The target was a eukaryotic AMMECR1 domain-containing protein, possibly a single domain of it: MDSQNQLDLKILAAFCFNTLIAKLDKKELPNYPDGLEDPKYPIFVTWTKGPESDLRGCIGTFQGQRLSKILGQYSLISALQDDRFDPISKAEVPELQVGVSLLVNFTSIQDPLAWEVGKHGIEISFEKNGRPYNGTFLPEVAPEQGWDQRETLEYLVRKAGYSKGFESVRDSMRAKTYESLKVKMSFDEYVKFKGL

The starting design was a 67-residue minibinder: METIDEILEKVRRENYNSFLMIYPVKKNGIWYLVFRPNDGSLKKKKKEITEEQAEEFKKKYPFFVNR

Co-folded model of the target and the binder:
Amino acid sequence: MDSQNQLDLKILAAFCFNTLIAKLDKKELPNYPDGLEDPKYPIFVTWTKGPESDLRGCIGTFQGQRLSKILGQYSLISALQDDRFDPISKAEVPELQVGVSLLVNFTSIQDPLAWEVGKHGIEISFEKNGRPYNGTFLPEVAPEQGWDQRETLEYLVRKAGYSKGFESVRDSMRAKTYESLKVKMSFDEYVKFKGL
Amino acid sequence: METIDEILEKVRRENYNSFLMIYPVKKNGIWYLVFRPNDGSLKKKKKEITEEQAEEFKKKYPFFVNR
């Protein structure tokens, strides 16, 4: 039994392409594939473009919901409603790659430093002077920035809006790790996948 | 004129959720700071800012850009 519990991650990626193409062609959106497992996950959908896989859109949610409800939705939001970019056009589709990230294995940890760079996303929460603070970094962030665990938490505390440093809130903070299950699919791969 | 930190403090008070995606964009010659919750809400908000404020945000908070 593979690690996605009968989910075929390639089917999820292909569904994102099917959904985008149907939308751009002004056709009825496809249904979530029959027979595919429909668990609840937080997700991110990423579109990249061209041979260098330049970011073209990336929106997601930390609120876990059934994939049948949110996967198509976020495939379109990421392609058409990421304000950092113009909406993806029909002409661009052959140059795209899609990435689907399912966020899994949320685990409370006692020591906020006890996680693995490159494997774990890290989420924190703490309260100071009656004000709550929360923040998270996805698993990709620390290795892309070249940060170790301590550097990551210093930046994460700042991202959460607190200016006095990680050590000042370390003892009162709650921390969780999580992981990403990822699939990537280029348009060329999608065409071959669909032709089967 | 509000500083970037004053703007962020107001947004955090209203949402407190640090899962908030915050980024500057330029559209039709005008800069905006966009606020998008990553909490299942599809609502986003934007506030017009100056180019100087946009540059201050990029330098001070490069780690707010998605994820």

The site centered on target residues I59 to F62, which offered hydrophobic surface and exposed backbone to binder M21, R36 and the loop bearing N38 and G40. Binder F19 lay against target G135 and T136, while binder Y23, V25 and K44 met the charged target loop at D83 and R84. From the binder's third helix, F63 reached a largely aromatic patch around target F137 and Y155.

All structures and outcomes were computed rather than measured, with each effect judged by comparing predicted interfaces. Each variant carried substitutions in the binder and was compared with its parent, the best design so far.

Y23->A + R36->N made predicted binding much weaker. On neighboring binder strands, Y23 had covered target D83 and R84, while R36 had rested on target I59 and hydrogen-bonded to the Q81 backbone. Shortening both probably removed this support, although the variant could not be placed reliably on the target.

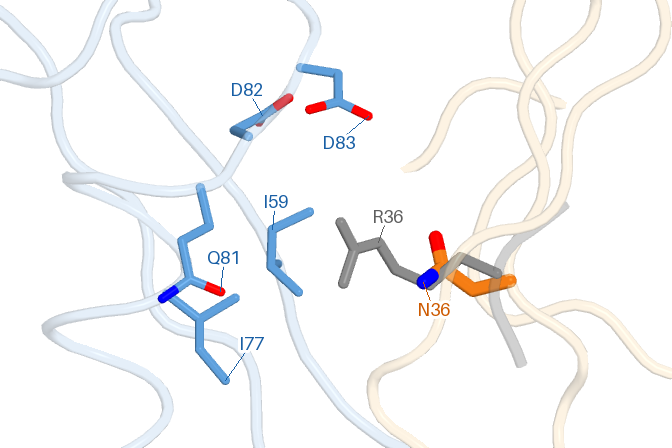
R36->N near target I59, Q81 and D83, with the old side chain gray, the new one orange and target residues blue. Throughout, dashed lines are the polar contacts of just the one model drawn; the discussion ignores those that don't recur across predictions.

E9->N + F19->W + K60->R + R67->Q was predicted to be harmless but no better. The larger loop residue W19 kept the phenylalanine's contacts and added target N134, and binder R60 engaged target R158 despite their like charges. Losing the salt bridges from binder E9 to target R131 and from binder R67 to target E144 may have offset these gains.

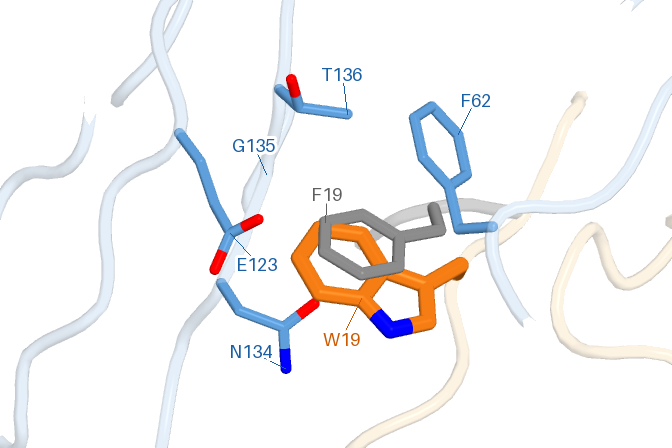
F19->W beside target F62, E123 and N134 to T136.

With E9->Q + R36->L + G40->E + R67->V, predicted binding hardly changed. The binder shifted, and its terminal V67 settled against target F44, F62 and L138, a hydrophobic setting suited to valine. This perhaps compensated for contacts lost at binder positions 9, 19 and 36.

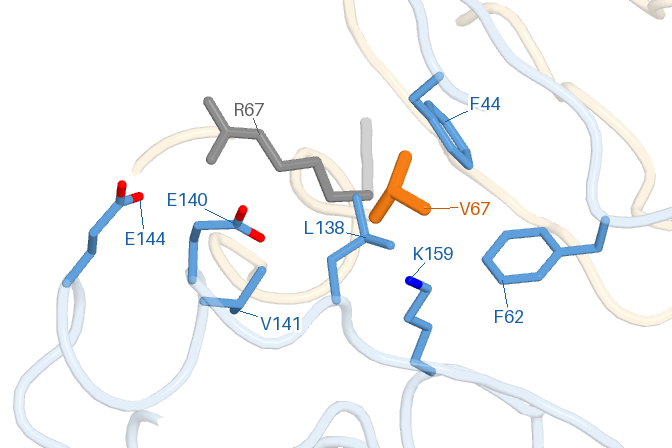
R67->V with target F44, F62, L138 and E144.

Y16->P + M21->Q + N38->L + L42->G also left predicted binding level. In the binder's loops, L38 reached target F44 while keeping the backbone hydrogen bond to F62, and the P16 backbone bonded to target N134. Binder Q21 traded contact with target I59 for a bond to the C58 backbone. Glycine at 42 gave up target Y74 and I77, possibly cancelling any benefit.

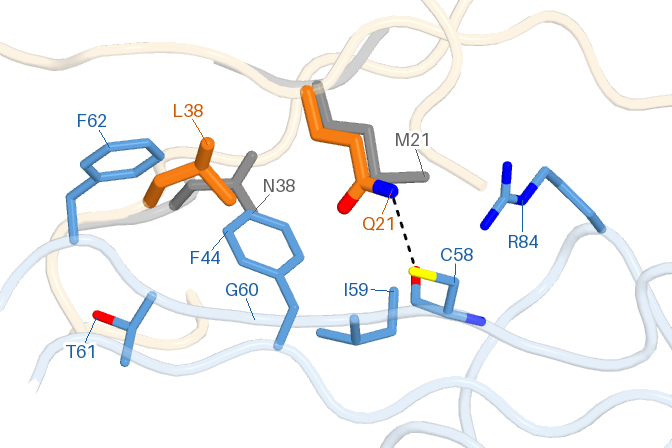
N38->L and M21->Q among target F44, C58, I59 and F62.

Y23->F + N38->E + D39->E + R67->K was expected to hurt. Binder F23 no longer met target D83, and binder K67 only grazed target E144. Glutamate at 38 lost the hydrogen bond to the target G60 backbone, plausibly because a carboxylate cannot donate one as an amide can.

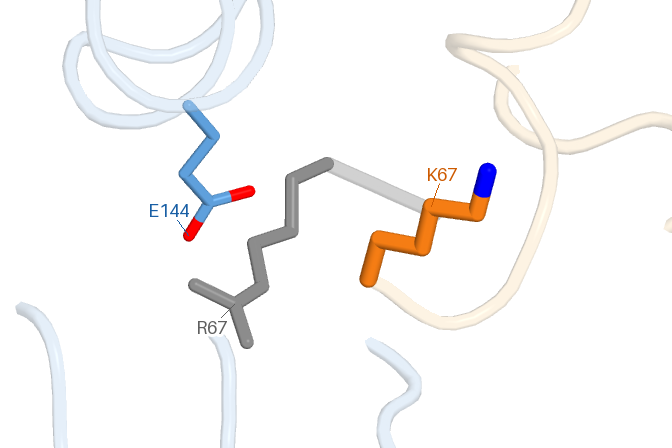
R67->K near target E144, with the old binder overlaid on the new pose.

M21->R + R36->E + D39->A + K44->M was predicted to be very harmful, and no dependable complex emerged. Binder M21 and R36 had shared target I59, and binder K44 had paired with target D83. Removing that lysine and reversing the charge at 36 probably suited the acidic target loop poorly.

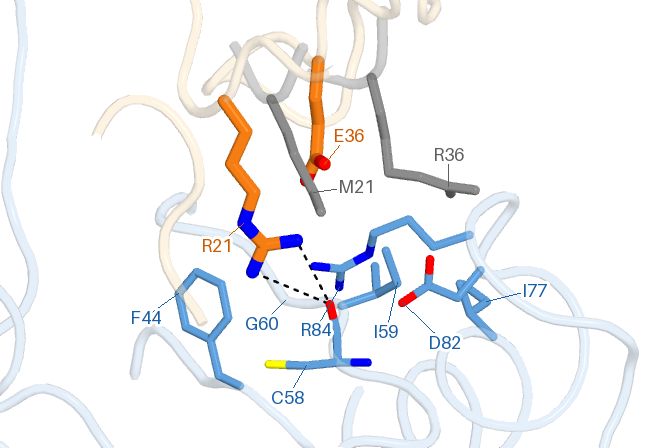
M21->R and R36->E near target I59, D82 and R84.

Predicted binding fell sharply with Y23->Q + R67->F. The substitutions removed the ring lying on target D83 and R84 and the charge that paired with target E144. Either loss could have mattered, but the variant's position was too uncertain to reveal new contacts.

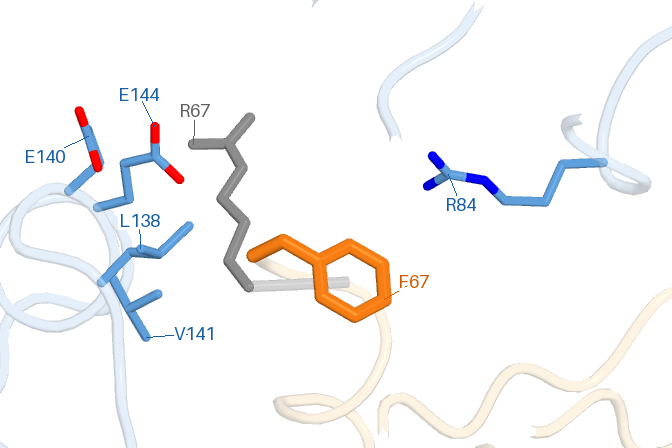
R67->F beside target L138, V141 and E144.

Y16->P + F19->Q + N38->L + L42->F gave much stronger predicted binding, and this variant replaced the starting design as parent. Binder Q19 stayed against target F62, G135 and T136 and added a hydrogen bond to the T136 backbone, which a phenyl ring cannot make. Binder F42 spread across target helix residues Q73, Y74 and I77. Binder P16 and L38 again reached target N134 and F44, respectively. Since that pair had appeared earlier without a net gain, the difference probably lay in Q19, F42 or the retained M21.

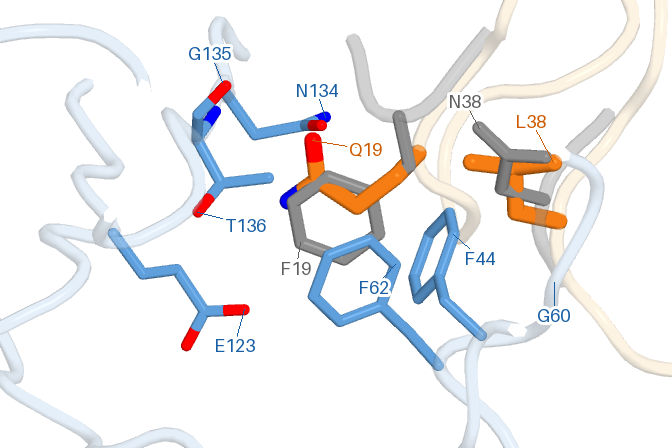
F19->Q and N38->L with target F44, F62, G135 and T136.

G40->Q + F42->L was expected to hurt badly. Binder Q40 lost glycine's backbone bond to target T61 and took over target Y74 and I77, leaving binder L42 without a stable partner. Binder Q19 also let go of target G135 and T136, suggesting that the disturbance spread beyond the altered loop.

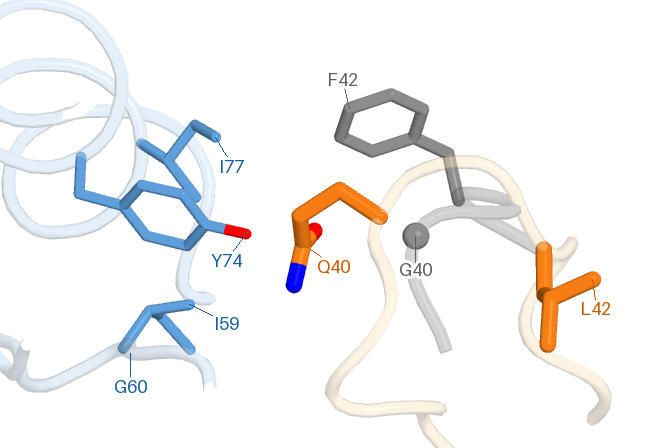
G40->Q and F42->L near target Y74 and I77, with the old binder overlaid on the new pose.

L38->T + G40->Q likewise weakened predicted binding greatly. The shorter threonine kept the backbone bonds at 38 but no longer reached target F44. Once again, binder position 40 lost its bond to target T61, and binder Q19 its bond to target T136.

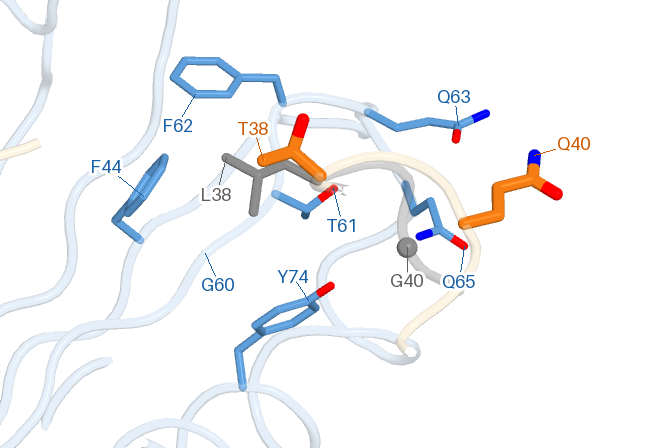
L38->T and G40->Q beside target F44 and T61 to Q63.

For R36->L + L38->M + K60->G + F63->L, predicted binding was far weaker. Binder M38 preserved leucine's contacts, so the cause probably lay elsewhere. Binder L63 lost the ring's hold on target F137, Y155, R158 and K159, and the nonpolar L36 could not replace arginine's hydrogen bond to target Q81.

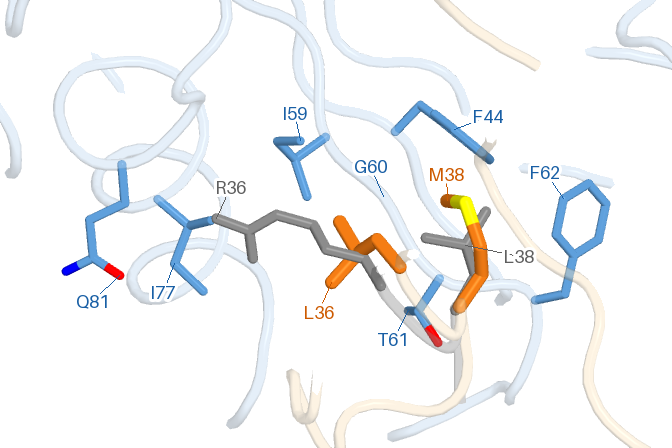
L38->M and R36->L with target F44, I59, F62 and Q81.

S18->A + Y23->S was predicted to be helpful, and both substitutions passed into the parent. Binder loop position 18 only brushed target N134, before and after. On the first strand, S23 kept contact with target R84, while binder M21 gained target R84 and binder V34 gained target D83. A small side chain may have let the strands approach more closely, although alanine here had fared badly alongside R36->N, and serine was never tested alone.

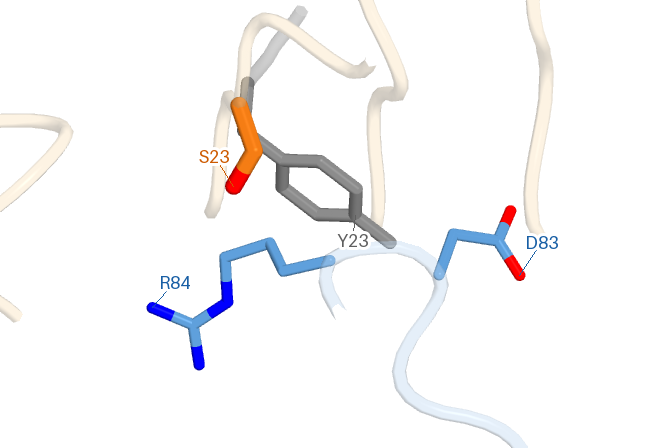
Y23->S beside target D83 and R84.

Q19->K + G40->Y + K46->T + R67->K was predicted to be severely harmful, leaving no trustworthy binding geometry. In the parent, Q19 had hydrogen-bonded to target N134 and T136, and K46 had formed a salt bridge with target D83. Replacing both while adding a bulky ring at 40 probably disturbed several parts of the interface together.

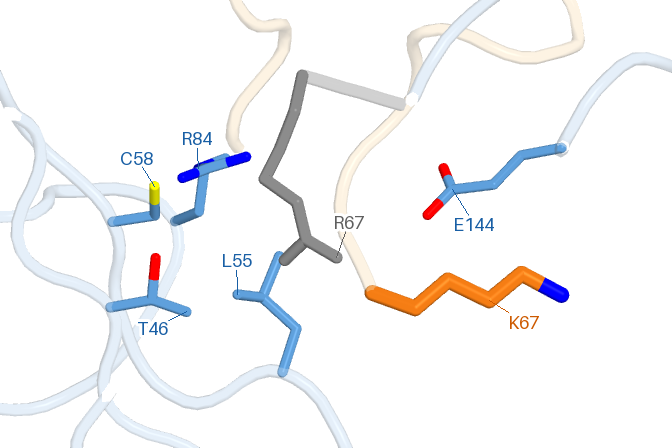
R67->K near target C58, R84 and E144, with the variant overlaid on the parent's pose.

M21->Q + I22->V made little difference to predicted binding and was not kept. Binder Q21 exchanged contact with target I59 and R84 for a hydrogen bond to the C58 backbone, apparently an even trade. Its strand neighbor at 22 had no lasting target contact in either form.

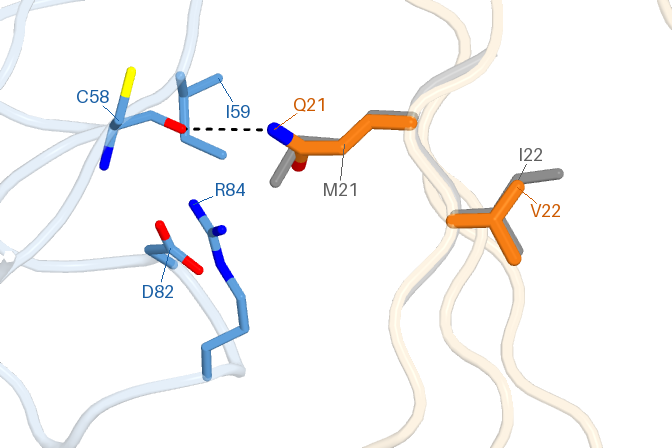
M21->Q and I22->V with target C58, I59 and R84.

Predicted binding was much weaker after L38->H + G40->S. Histidine retained leucine's partners, while the backbone at 40 bonded to target Q63 instead of T61. These modest contact changes did not explain so large a loss, though a polar ring may have been unfavorable against target F44 and F62.

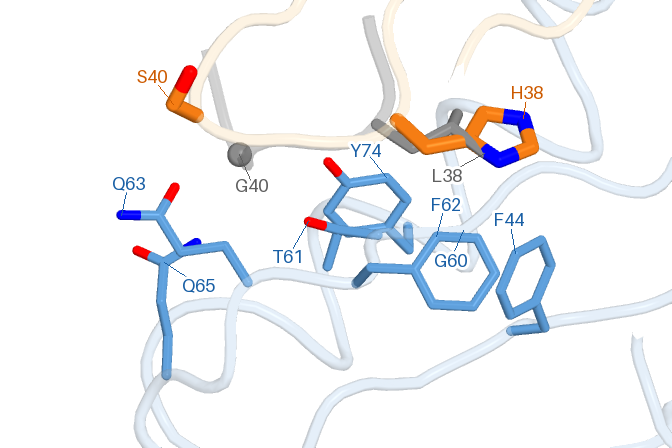
L38->H and G40->S among target F44 and T61 to Q63.

P16->A + A18->Q + V25->K + F63->I was expected to hurt greatly. The variant had no reliable placement, so only the old contacts offered clues. Isoleucine removed the ring that met target F137 and Y155, lysine put a positive charge where valine had touched target D83 and R84, and losing proline may have loosened the binder loop beside target N134.

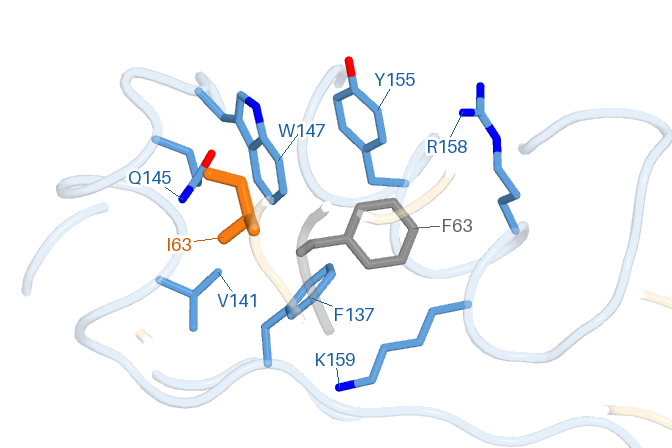
F63->I near target F137, Y155 and K159, with the variant overlaid on the parent's pose.

M21->Q + F42->Q + V65->K + N66->S was predicted to be neutral, and the parent stood. Binder Q21 again bonded to the target C58 backbone, and helix positions 65 and 66 stayed peripheral. Binder Q42 only skimmed target Q73, Y74 and I77, which suggested that a ring at 42 was dispensable in this combination.

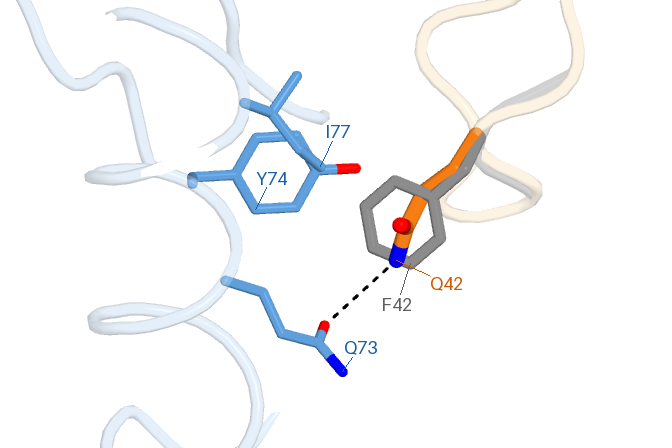
F42->Q beside target Q73, Y74 and I77.

The best design carried Y16->P + S18->A + F19->Q + Y23->S + N38->L + L42->F, with predicted binding far stronger than at the start: METIDEILEKVRRENPNAQLMISPVKKNGIWYLVFRPLDGSFKKKKKEITEEQAEEFKKKYPFFVNR

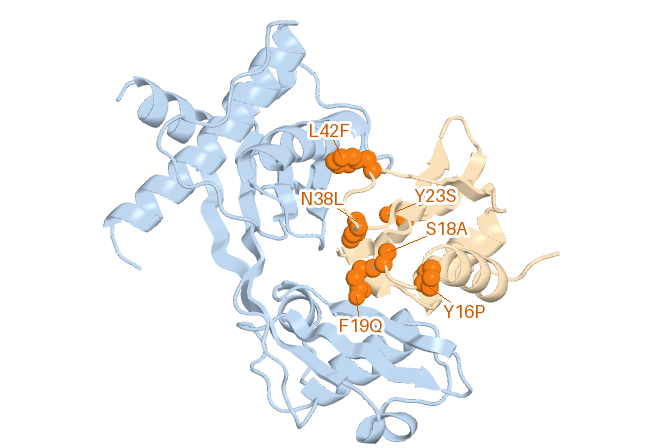
The final complex, with the target pale blue, the binder pale orange and side chains that differ from the start as orange spheres.

Because substitutions always came in groups, the preferences at single positions remained inferences. At the center, the predictions favored a binder loop that paired with the backbone of target F62, with leucine at 38 against target F44 and F62 and glycine at 40 beside target T61. Around this, they favored glutamine at 19 bonding to target T136, arginine at 36 spanning target I59 and Q81, and phenylalanine at 63 on target F137 and Y155. The best design also met target D83 and R84 with a small serine at 23 and lysines at 44 and 46. Binder positions 21 and 42 were more forgiving, each accepting glutamine in place of a hydrophobic residue.

The predictions disfavored variants with a polar residue at 38, an aliphatic residue at 63, or the loss of a lysine facing target D83. Replacing binder R36 or G40 accompanied a large predicted loss in every case but one, in which the binder shifted its pose.